# A nanobody against a DOD-type homing endonuclease domain

A site that mixes apolar side chains with charges and exposed backbone poses a double problem: a binder must cover the former without leaving the latter short of partners. The target here is a DOD-type homing endonuclease domain-containing protein from the Patescibacteria group, and the binder is a nanobody. All structures, and every judgment of whether binding rises, falls or holds, come from computation rather than measurement.

Target sequence: MIRIFSQLLSKNDQRYIRWKKSLKNRPPPWNKGKNKNNDLGVKKISDTLKTKKIDNFKIWRENAKKLEIIPNSKKLLNQDEDLAFLTGLILGDGHLAKASRTEVLRITLGTDKPNLWKYAAKIVNRVFNKKPNIRKRKHSEAMDITIYQNNLAKRLFIPLGPKRKYKLKLPTWIWNNKIFLISALKGLFEAEGSFSIHLKTCTYNFAFRNFNTSLLLEVKKALILFGYHPEERKTAIRLRKRDEALSFKQLIKFRTFK

Starting nanobody: QVQLVESGGSLVQPGGSLRLSCAASGRTSSLIVVGWFRQAPGKEREFVAAINLILGRTNYADSAKGRFTLSRDNTKNTVYLQMNSLKPDDTAVYYCAAQLFYRNIGRPENYDYWGQGTQVTVSS

The predicted pose of the binder on its target:
């Protein structure tokens, strides 16, 4: 592991790989095989490079951030299907908190859903341009997907701390595009949704379960927008009609990941 | 935005058939419902039929049930109204309309886009 930008990075980290690649673009030593004692041109060039050298690494770092070679937490997130899905997933199973110098996002998903947590890790990497840490919890059947970065809450439009304290809402930019709304519903339902069929009665139940009443209302409003007739319960929103449950499963590609 | 263009209106004899088309252009992926309304001279615009583009669910006014059938061709962004067993009472200007958000499909004020209309006349 090698420390870069006050972080201990493994040789497999994308930030290390990008940093190492960019080192190859730095000017080579112009005086290779020569010294100031045996070449007057080398001495003059050496003095010029000393004057310029104090700025080159700073300029290189700023260009590297602009070219996305290294992460830039001041950059707004791309408002796309990946971010919409991730927003829904975080509202369901995510936690945002203050860390000592940054903020932390942790998404906790069951080990019994390997396709989901693998897919979620890819989305986190794409959205934040940073590979997440993935760790199985010691004393439960859960996987934690963790990333540290500045301004996570502001950039995600999701408050820090326990979600039970807040009226949770989907950001306006998701509501403004039906494709993004579908992606966010996928994230919410992959986190806290269940689909079941009772074979004897041929009854269908596609449920979203959560204790946050405002989040339940958001899910209900989104389903109504598409013409579904969701049933509201104390801690759940449910689709009970066969055609609606099957249509919604296909709409969000429930438990299907590419 | 979205533009809707109806076609297929004609003069037909009682008992005949017509197929109306509603071609949508522009941001057609934003549409949730496409509906048909009709207006006879001196009468108010009335609901005929609608299709939910997400669910594929169709709904018909009582006057249309059993005689009219909605279908769609997603490759052409077109909704069809097949009208069979036509009666003189079906004489009207037929309008295609669309909803951006699902609302009560029978109310004209709930539709965001309207076509120009196509005349259907059923007469001997």
């Amino acid at each position: 592991m090698i420390r870069i930008f006050s972080q201990l990075l493994s040789k497999n980290d994308q930030r290390y790989i990008r940093w190492k690649k960019s080192l190859k673009n730095r000017p080579p030593p112009w005086n290779k095989g020569k010294n100031k004692n045996n070449d007057l041109g080398v001495k003059k060039i050496s003095d010029t490079l000393k004057t310029k050298k104090i700025d080159n690494f700073k300029i290189w770092r700023e260009n590297a951030k602009k070219l996305e070679i290294i992460p830039n937490s001041k950059k707004l997130l791309n408002q796309d299907e990946d971010l919409a899905f991730l927003t829904g997933l975080i509202l369901g199973d995510g936690h945002l908190a203050k860390a000592s110098r940054t903020e932390v996002l942790r998404i906790t998903l069951g080990t019994d859903k390997p396709n989901l947590w693998k897919y979620a890790a890819k989305i986190v990497n794409r959205v934040f341009n940073k590979k997440p840490n993935i760790r199985k919890r010691k004393h439960s059947e859960a996987m934690d997907i963790t990333i540290y970065q500045n301004n996570l809450a502001k950039r995600l439009f999701i408050p820090l701390g326990p979600k039970r304290k807040y009226k949770l809402k989907l950001p306006t930019w998701i509501w403004n595009n039906k494709i993004f709304l579908i992606s966010a519903l996928k994230g919410l339902f992959e986190a806290e949704g269940s689909f079941s069929i009772h074979l004897k009665t041929c009854t269908y139940n596609f449920a979203f379960r959560n204790f946050n009443t405002s989040l339940l209302l958001e899910v209900k409003k989104a389903l109504i927008l598409f013409g579904y007739h969701p049933e509201e319960r104390k801690t759940a929103i449910r689709l009970r009609k066969r055609d609606e449950a099957l249509s919604f499963k296909q709409l969000i590609k429930f438990r299907t990941f590419k | 935005q979205v533009q809707l263009v109806e076609s297929g209106g004609s003069l037909v004899q009682p008992g005949g058939s017509l197929r109306l088309s509603c071609a949508a252009s522009g941001r057609t992926s934003s549409l949730i419902v496409v509906g048909w309304f009709r207006q006879a001279p001196g009468k108010e615009r009335e609901f005929v039929a609608a299709i939910n583009l997400i669910l594929g669910r169709t709904n018909y006014a009582d006057s249309a049930k059993g005689r009219f059938t909605l279908s769609r061709d997603n490759t052409k962004n077109t909704v069809y109204l097949q009208m069979n067993s036509l009666k003189p009472d079906d004489t009207a200007v037929y309008y295609c309309a669309a909803q951006l958000f699902y609302r009560n499909i029978g109310r004209p004020e709930n539709y965001d886009y309207w076509g120009q209309g196509t005349q259907v006349t059923v007469s001997s």

Numbering runs sequentially along each chain, without an antibody numbering scheme. Each candidate is made from the baseline, the best design so far, and compared with it. Mutations are always in the binder.

## 1. R57M

R57M, in CDR2, is predicted to render the binder far less sticky toward the target. R57 packs against the target's helical E244 and forms salt bridges with it and D243. Methionine keeps a long chain but lacks the charge, and no reliable pose emerges. Pairing with these acids therefore seems to anchor the complex. The baseline stands.

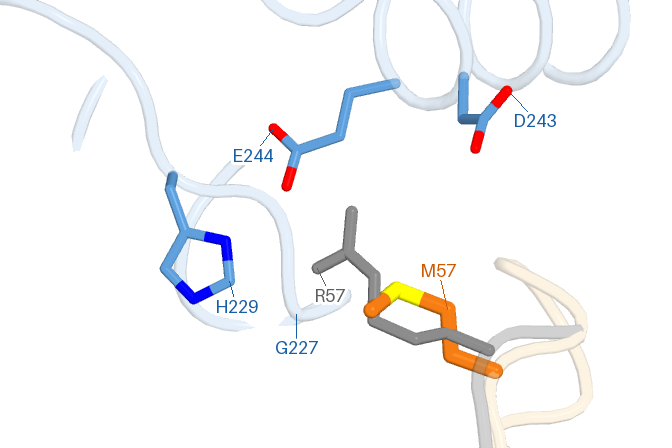
R57M beside target G227, H229, D243 and E244, with the old side chain gray, the new one orange and target residues blue. Dashes in these pictures mark polar contacts in a single prediction; some don't hold up in repeat predictions, and the text doesn't count them.

## 2. I32L/L100V/F101L

Under I32L/L100V/F101L, the modelled interface becomes much weaker. In the baseline, I32 of CDR1 lies against target K178 and F226. In CDR3, the backbone of L100 hydrogen-bonds to K178, while F101 touches K178 and L225. The replacements are all apolar, yet the pose becomes uncertain, suggesting that shape matters as well as hydrophobicity. The candidate is dropped.

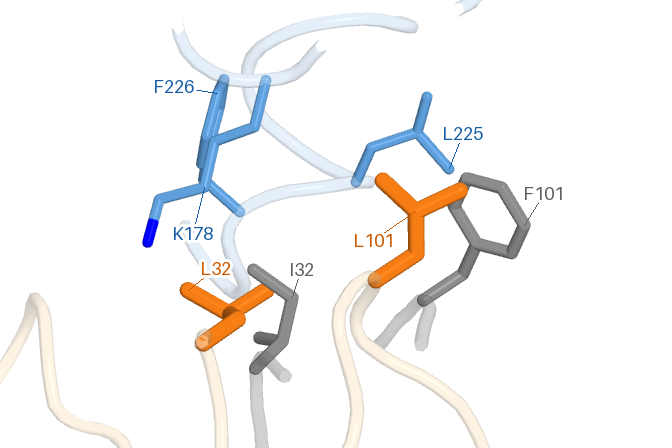
I32L and F101L near target K178, L225 and F226.

## 3. S30A/L100Y/F101S

With S30A/L100Y/F101S, the binder is expected to rank far below the baseline. S30 of CDR1 only grazes target K178, whereas L100 and F101 engage it directly. Serine at 101 cannot replace a ring lying against L225, which may be why the model finds no dependable pose, though the other mutations could contribute. None is kept.

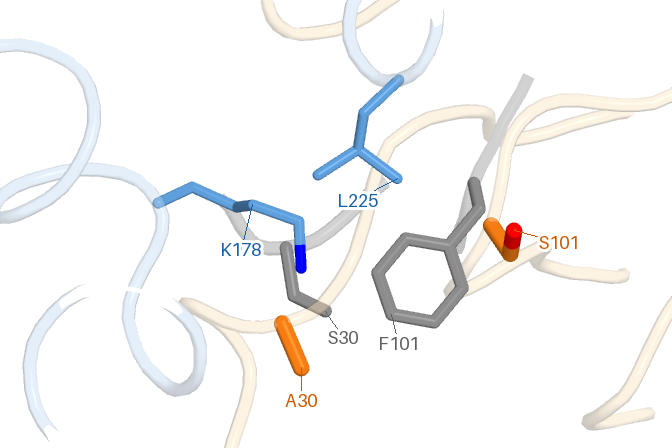
F101S and S30A near target K178 and L225.

## 4. F101W/Y102H/I105K

The predicted effect of F101W/Y102H/I105K, all in CDR3, is stronger binding. W101 retains target K178 and L225 and also reaches L181 and F226, so the larger ring appears to cover this helical patch better. H102 preserves tyrosine's backbone-to-backbone hydrogen bond with L225 and its contact with G227. Position 105 makes no lasting contact either way, while binder R57 gains a hydrogen bond to target H229. This candidate becomes the baseline.

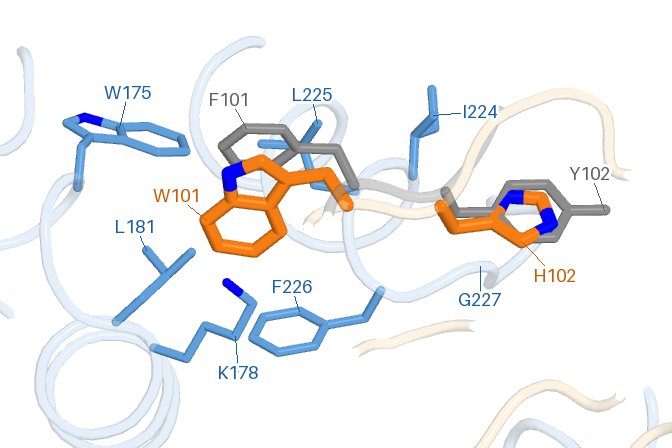
F101W and Y102H among target K178, L181, L225, F226 and G227.

## 5. I32L/L55N/R57Y

Predicted affinity following I32L/L55N/R57Y turns out lower. L32 keeps target F226 but loses K178. In CDR2, L55 rests on target G227, Y228 and E244; asparagine keeps Y228 and hydrogen-bonds to the G227 backbone. Y57 lies against H229 and E244 and hydrogen-bonds to the latter, but forms no salt bridge. Neutral hydrogen bonds seem a poor exchange for charge pairing and apolar cover, and the baseline remains.

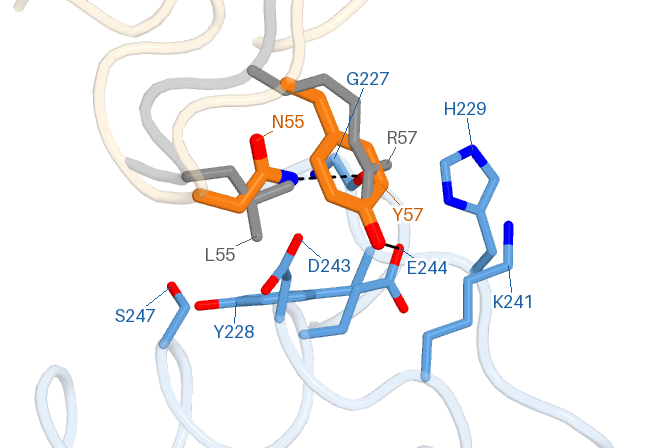
R57Y and L55N near target G227, Y228, H229, D243 and E244.

## 6. S29K/I32V/L55M

The model predicts that S29K/I32V/L55M leaves the interface about as strong as before. Position 29, in CDR1, brushes target K178 as either residue. V32 keeps F226 and lets go of K178, while M55 keeps G227 and Y228 but not E244. The contacts with aromatic residues survive, which may explain the tolerance, although opposing effects could be cancelling. The mutations are not adopted.

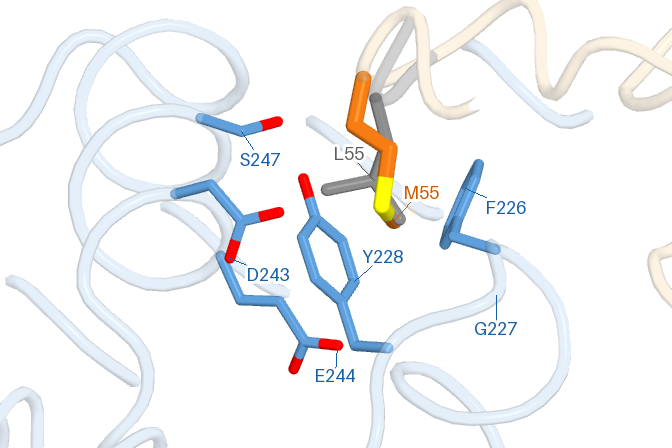
L55M beside target G227, Y228 and E244.

## 7. I32F/R57K/L100V

I32F/R57K/L100V makes the binder much less sticky in the prediction, and no trustworthy pose remains. Lysine retains the charge of R57 but lacks the broad guanidinium group that serves target H229, D243 and E244. Phenylalanine may also crowd the space by F226, and valine could disturb the backbone bond from 100 to K178. These causes cannot be separated, and the baseline holds.

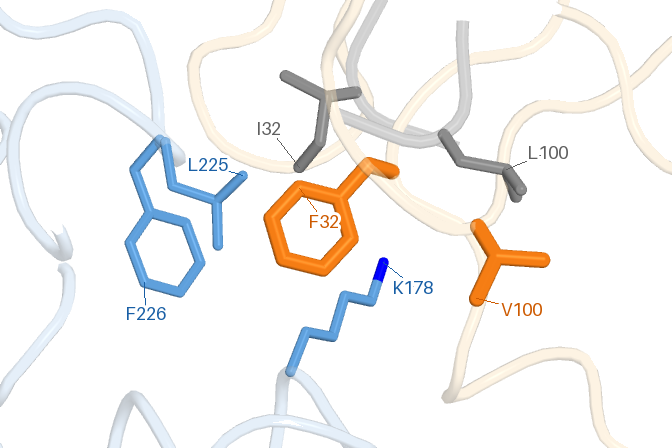
I32F and L100V near target K178, L225 and F226.

## 8. L55T/W101Y/H102W

Under L55T/W101Y/H102W, the interface is expected to become far weaker. Threonine offers less apolar surface to target G227 and Y228, and tyrosine is smaller and more polar than the W101 ring spanning L181, L225 and F226. Tryptophan at 102 adds bulk beside the backbone bond to L225. Without a credible pose, any of these could be responsible. The candidate is discarded.

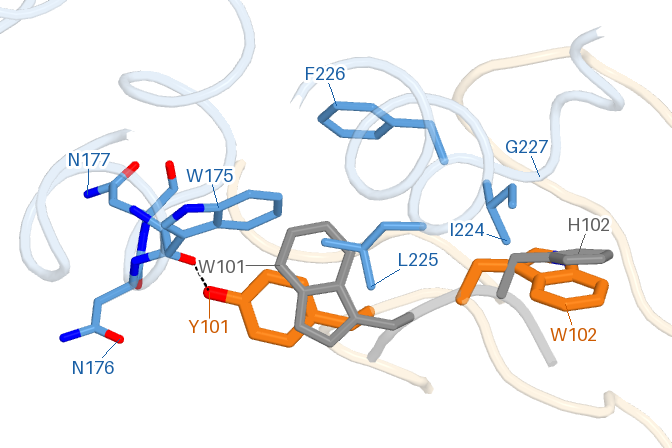
W101Y and H102W near target W175, L225, F226 and G227.

## 9. W101F

With W101F, the binder is predicted to rank below the baseline. Phenylalanine holds target L225 but gives up K178, L181 and F226. This single reversal suggests that tryptophan's reach supplies at least part of the computed gain in candidate 4. W101 stays.

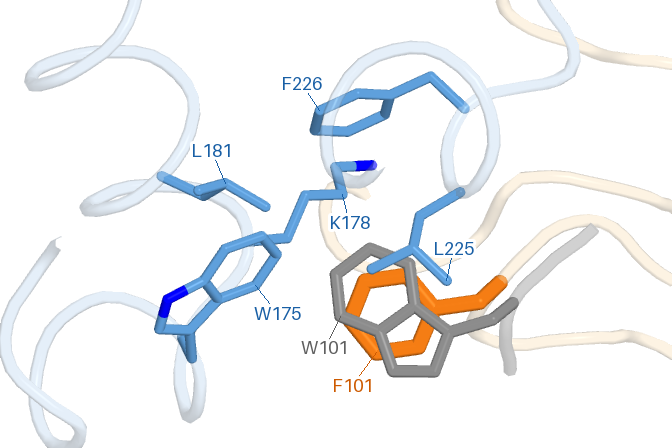
W101F among target K178, L181, L225 and F226.

## 10. I54T/R57L/L100F

The expected effect of I54T/R57L/L100F is much weaker binding. I54 of CDR2 meets target L251, an apolar partner less suited to threonine, and phenylalanine enlarges the residue whose backbone binds K178. Leucine at 57 cannot pair with D243 or E244, which by analogy with R57M may suffice to explain the unresolved pose. Nothing is carried forward.

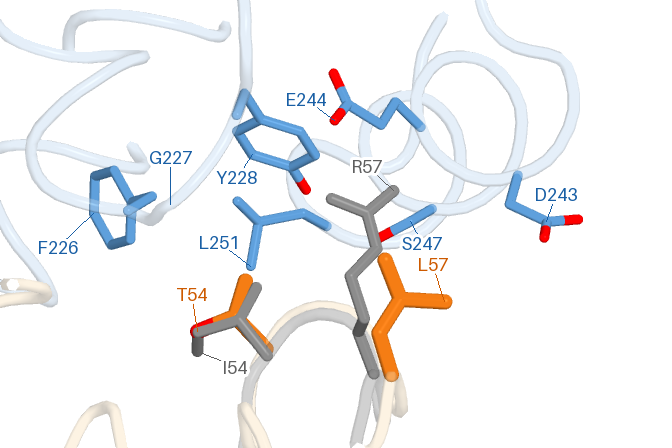
I54T and R57L near target Y228, D243, E244 and L251.

## 11. S29D/S30L/R103F

Computed affinity following S29D/S30L/R103F turns out higher. R103 in CDR3 has no stable partner, but F103 settles against target L8, S10, K11 and Y16. Binder N104 now touches L9, N110 hydrogen-bonds to the L9 backbone, and H102 gains contact with F226. A neutral ring plausibly suits this N-terminal patch better than a cation beside K11.

In CDR1, D29 shifts its light contact from target K178 to I179, and L30 loses a backbone hydrogen bond to K178, only skimming residues 177–179. F103 is the likeliest contributor, though it is not tested alone. All three mutations enter the baseline.

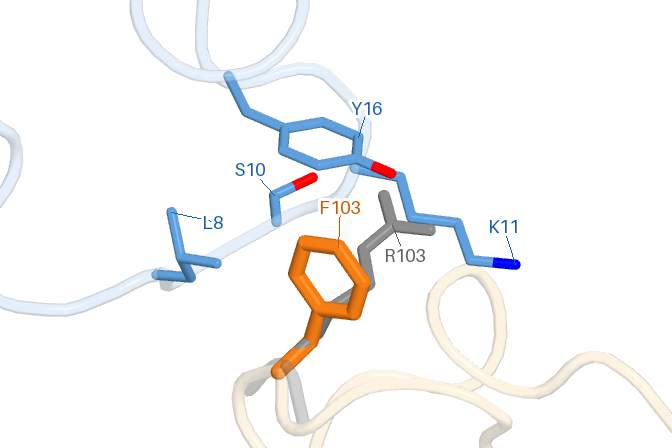
R103F against target L8, S10, K11 and Y16, with the old binder laid onto the new pose.

## 12. L100V/W101L/F103R

The model predicts that L100V/W101L/F103R greatly weakens the interface. Position 100 now has no persistent contact as either residue. L101 reaches only target L225, and R103 leaves the N-terminal patch. Binder N104 loses L9, and N110 loses its bonds to the L9 and K11 backbone. The two rings seem to support both packing and neighbouring hydrogen bonds, and the baseline keeps them.

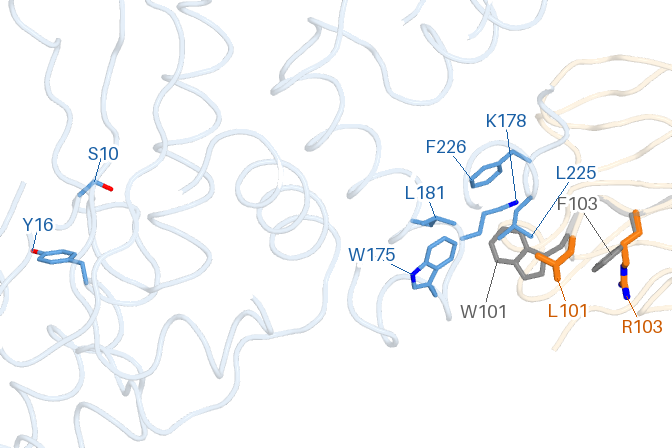
W101L and F103R near target S10, Y16, L181, L225 and F226.

## 13. N52D/R57N/N104F

N52D/R57N/N104F is predicted to leave the binder far less sticky, with no well-defined pose. N52 in CDR2 hydrogen-bonds to the backbone of target F226, and aspartate lacks its donor group. N104 pairs backbone to backbone with L8, an arrangement that a bulky ring might disturb. Asparagine at 57 removes the salt bridges to D243 and E244. The baseline is unchanged.

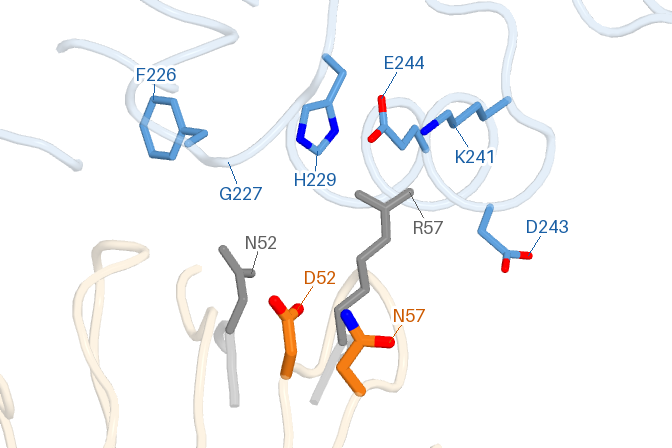
R57N and N52D near target F226, H229, D243 and E244.

## 14. D29P/R57N/R107T

Under D29P/R57N/R107T, the computed interface becomes much weaker. P29 loses a faint contact with target I179, as does T107 in CDR3 with L9 and S10. N57 holds none of arginine's partners, and escaping the like charge of target K241 apparently does not compensate. Binder L30 gains a backbone bond to K178, but F103 loses L8, and N104 and N110 lose L9. The candidate is set aside.

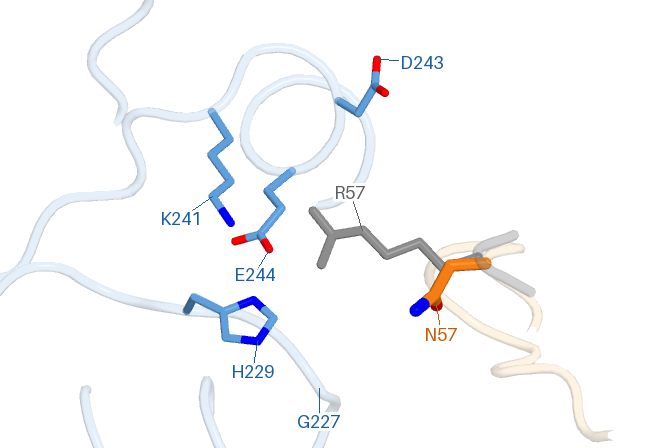
R57N near target H229, K241, D243 and E244.

## 15. D29E/L55K/D112Y

With D29E/L55K/D112Y, the binder is expected to rank far below the baseline, and its placement is uncertain. D29E is a mild change at a marginal contact. L55K puts a charge where leucine covers target G227 and Y228, albeit near the acidic E244, and D112Y removes a CDR3 salt bridge to target K11. Either of these two could be costly. The baseline persists.

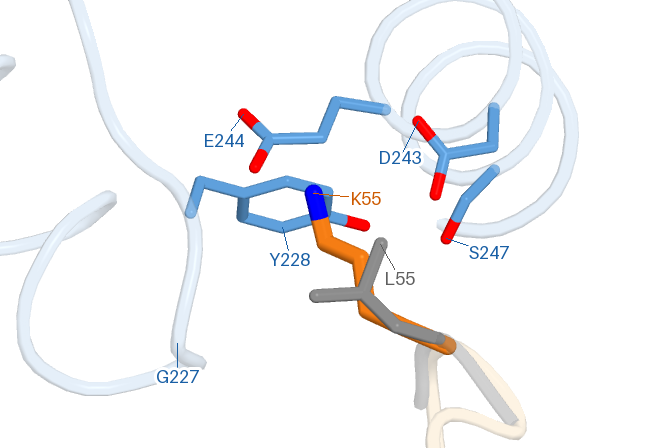
L55K near target G227, Y228 and E244, with the variant laid onto the earlier design's pose.

## 16. W101F

The predicted effect of W101F on the present baseline is weaker binding. F101 retains target K178 and L225 but misses L181 and F226. Binder F103 gains L225 and loses K11, while N104 and N110 let go of L9. The smaller ring seems to let CDR3 shift away from the target's N-terminal loop. Tryptophan is retained.

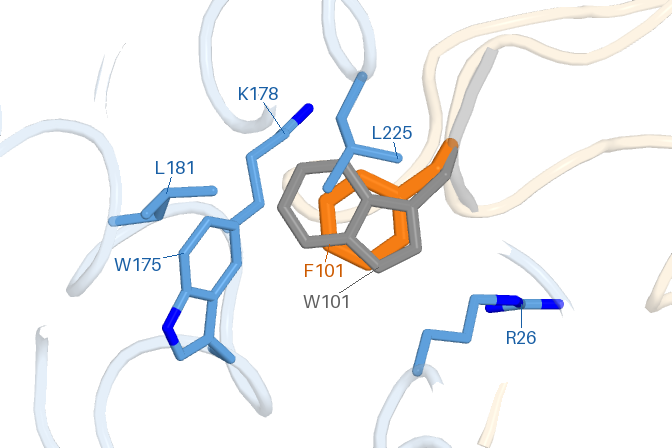
W101F near target K178, L181 and L225, with the old binder laid onto the new pose.

## 17. I32V

Predicted affinity following I32V turns out higher. Valine, one methylene smaller, keeps target F226 and gives up K178. These contacts do not explain the gain, which did not appear when the mutation had two companions on an earlier baseline in candidate 6. V32 is adopted.

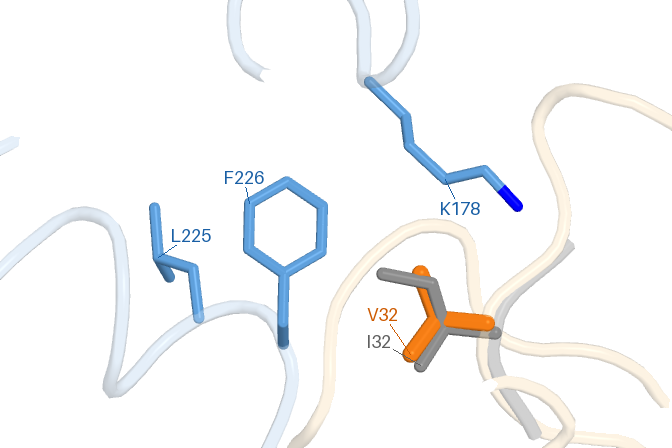
I32V beside target K178, L225 and F226.

## What the target asks of a binder

The best design is candidate 17, which carries S29D/S30L/I32V/F101W/Y102H/R103F/I105K. It has a confidently modelled interface and is predicted to bind far better than the start.

Final nanobody: QVQLVESGGSLVQPGGSLRLSCAASGRTDLLVVVGWFRQAPGKEREFVAAINLILGRTNYADSAKGRFTLSRDNTKNTVYLQMNSLKPDDTAVYYCAAQLWHFNKGRPENYDYWGQGTQVTVSS

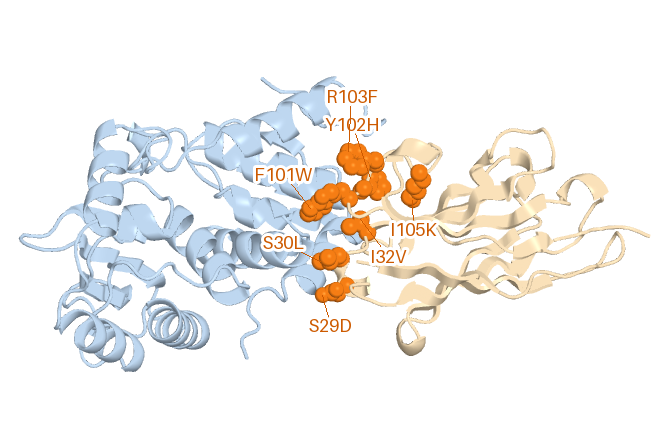
The whole final complex, with the target pale blue, the binder pale orange and side chains that differ from the start shown as orange spheres.

The predictions favor arginine at binder position 57, facing target D243, E244 and H229, and tryptophan at 101, spanning K178, L181, L225 and F226. Single mutations support both choices, as well as valine over isoleucine at 32 beside F226.

On evidence from combined mutations, they also favor phenylalanine at 103 against target L8, K11 and Y16, apolar residues at 54 and 55 around Y228, and aspartate at 112 opposite K11. The modelled interface preserves hydrogen bonds from binder N52, H102, N104 and N110 to the target's backbone.

The changes to avoid, on these predictions, are replacing R57 and shrinking W101. Polar residues at 54 or 55, and leucine or phenylalanine at 32, appear only in candidates predicted to bind worse, although always alongside other mutations.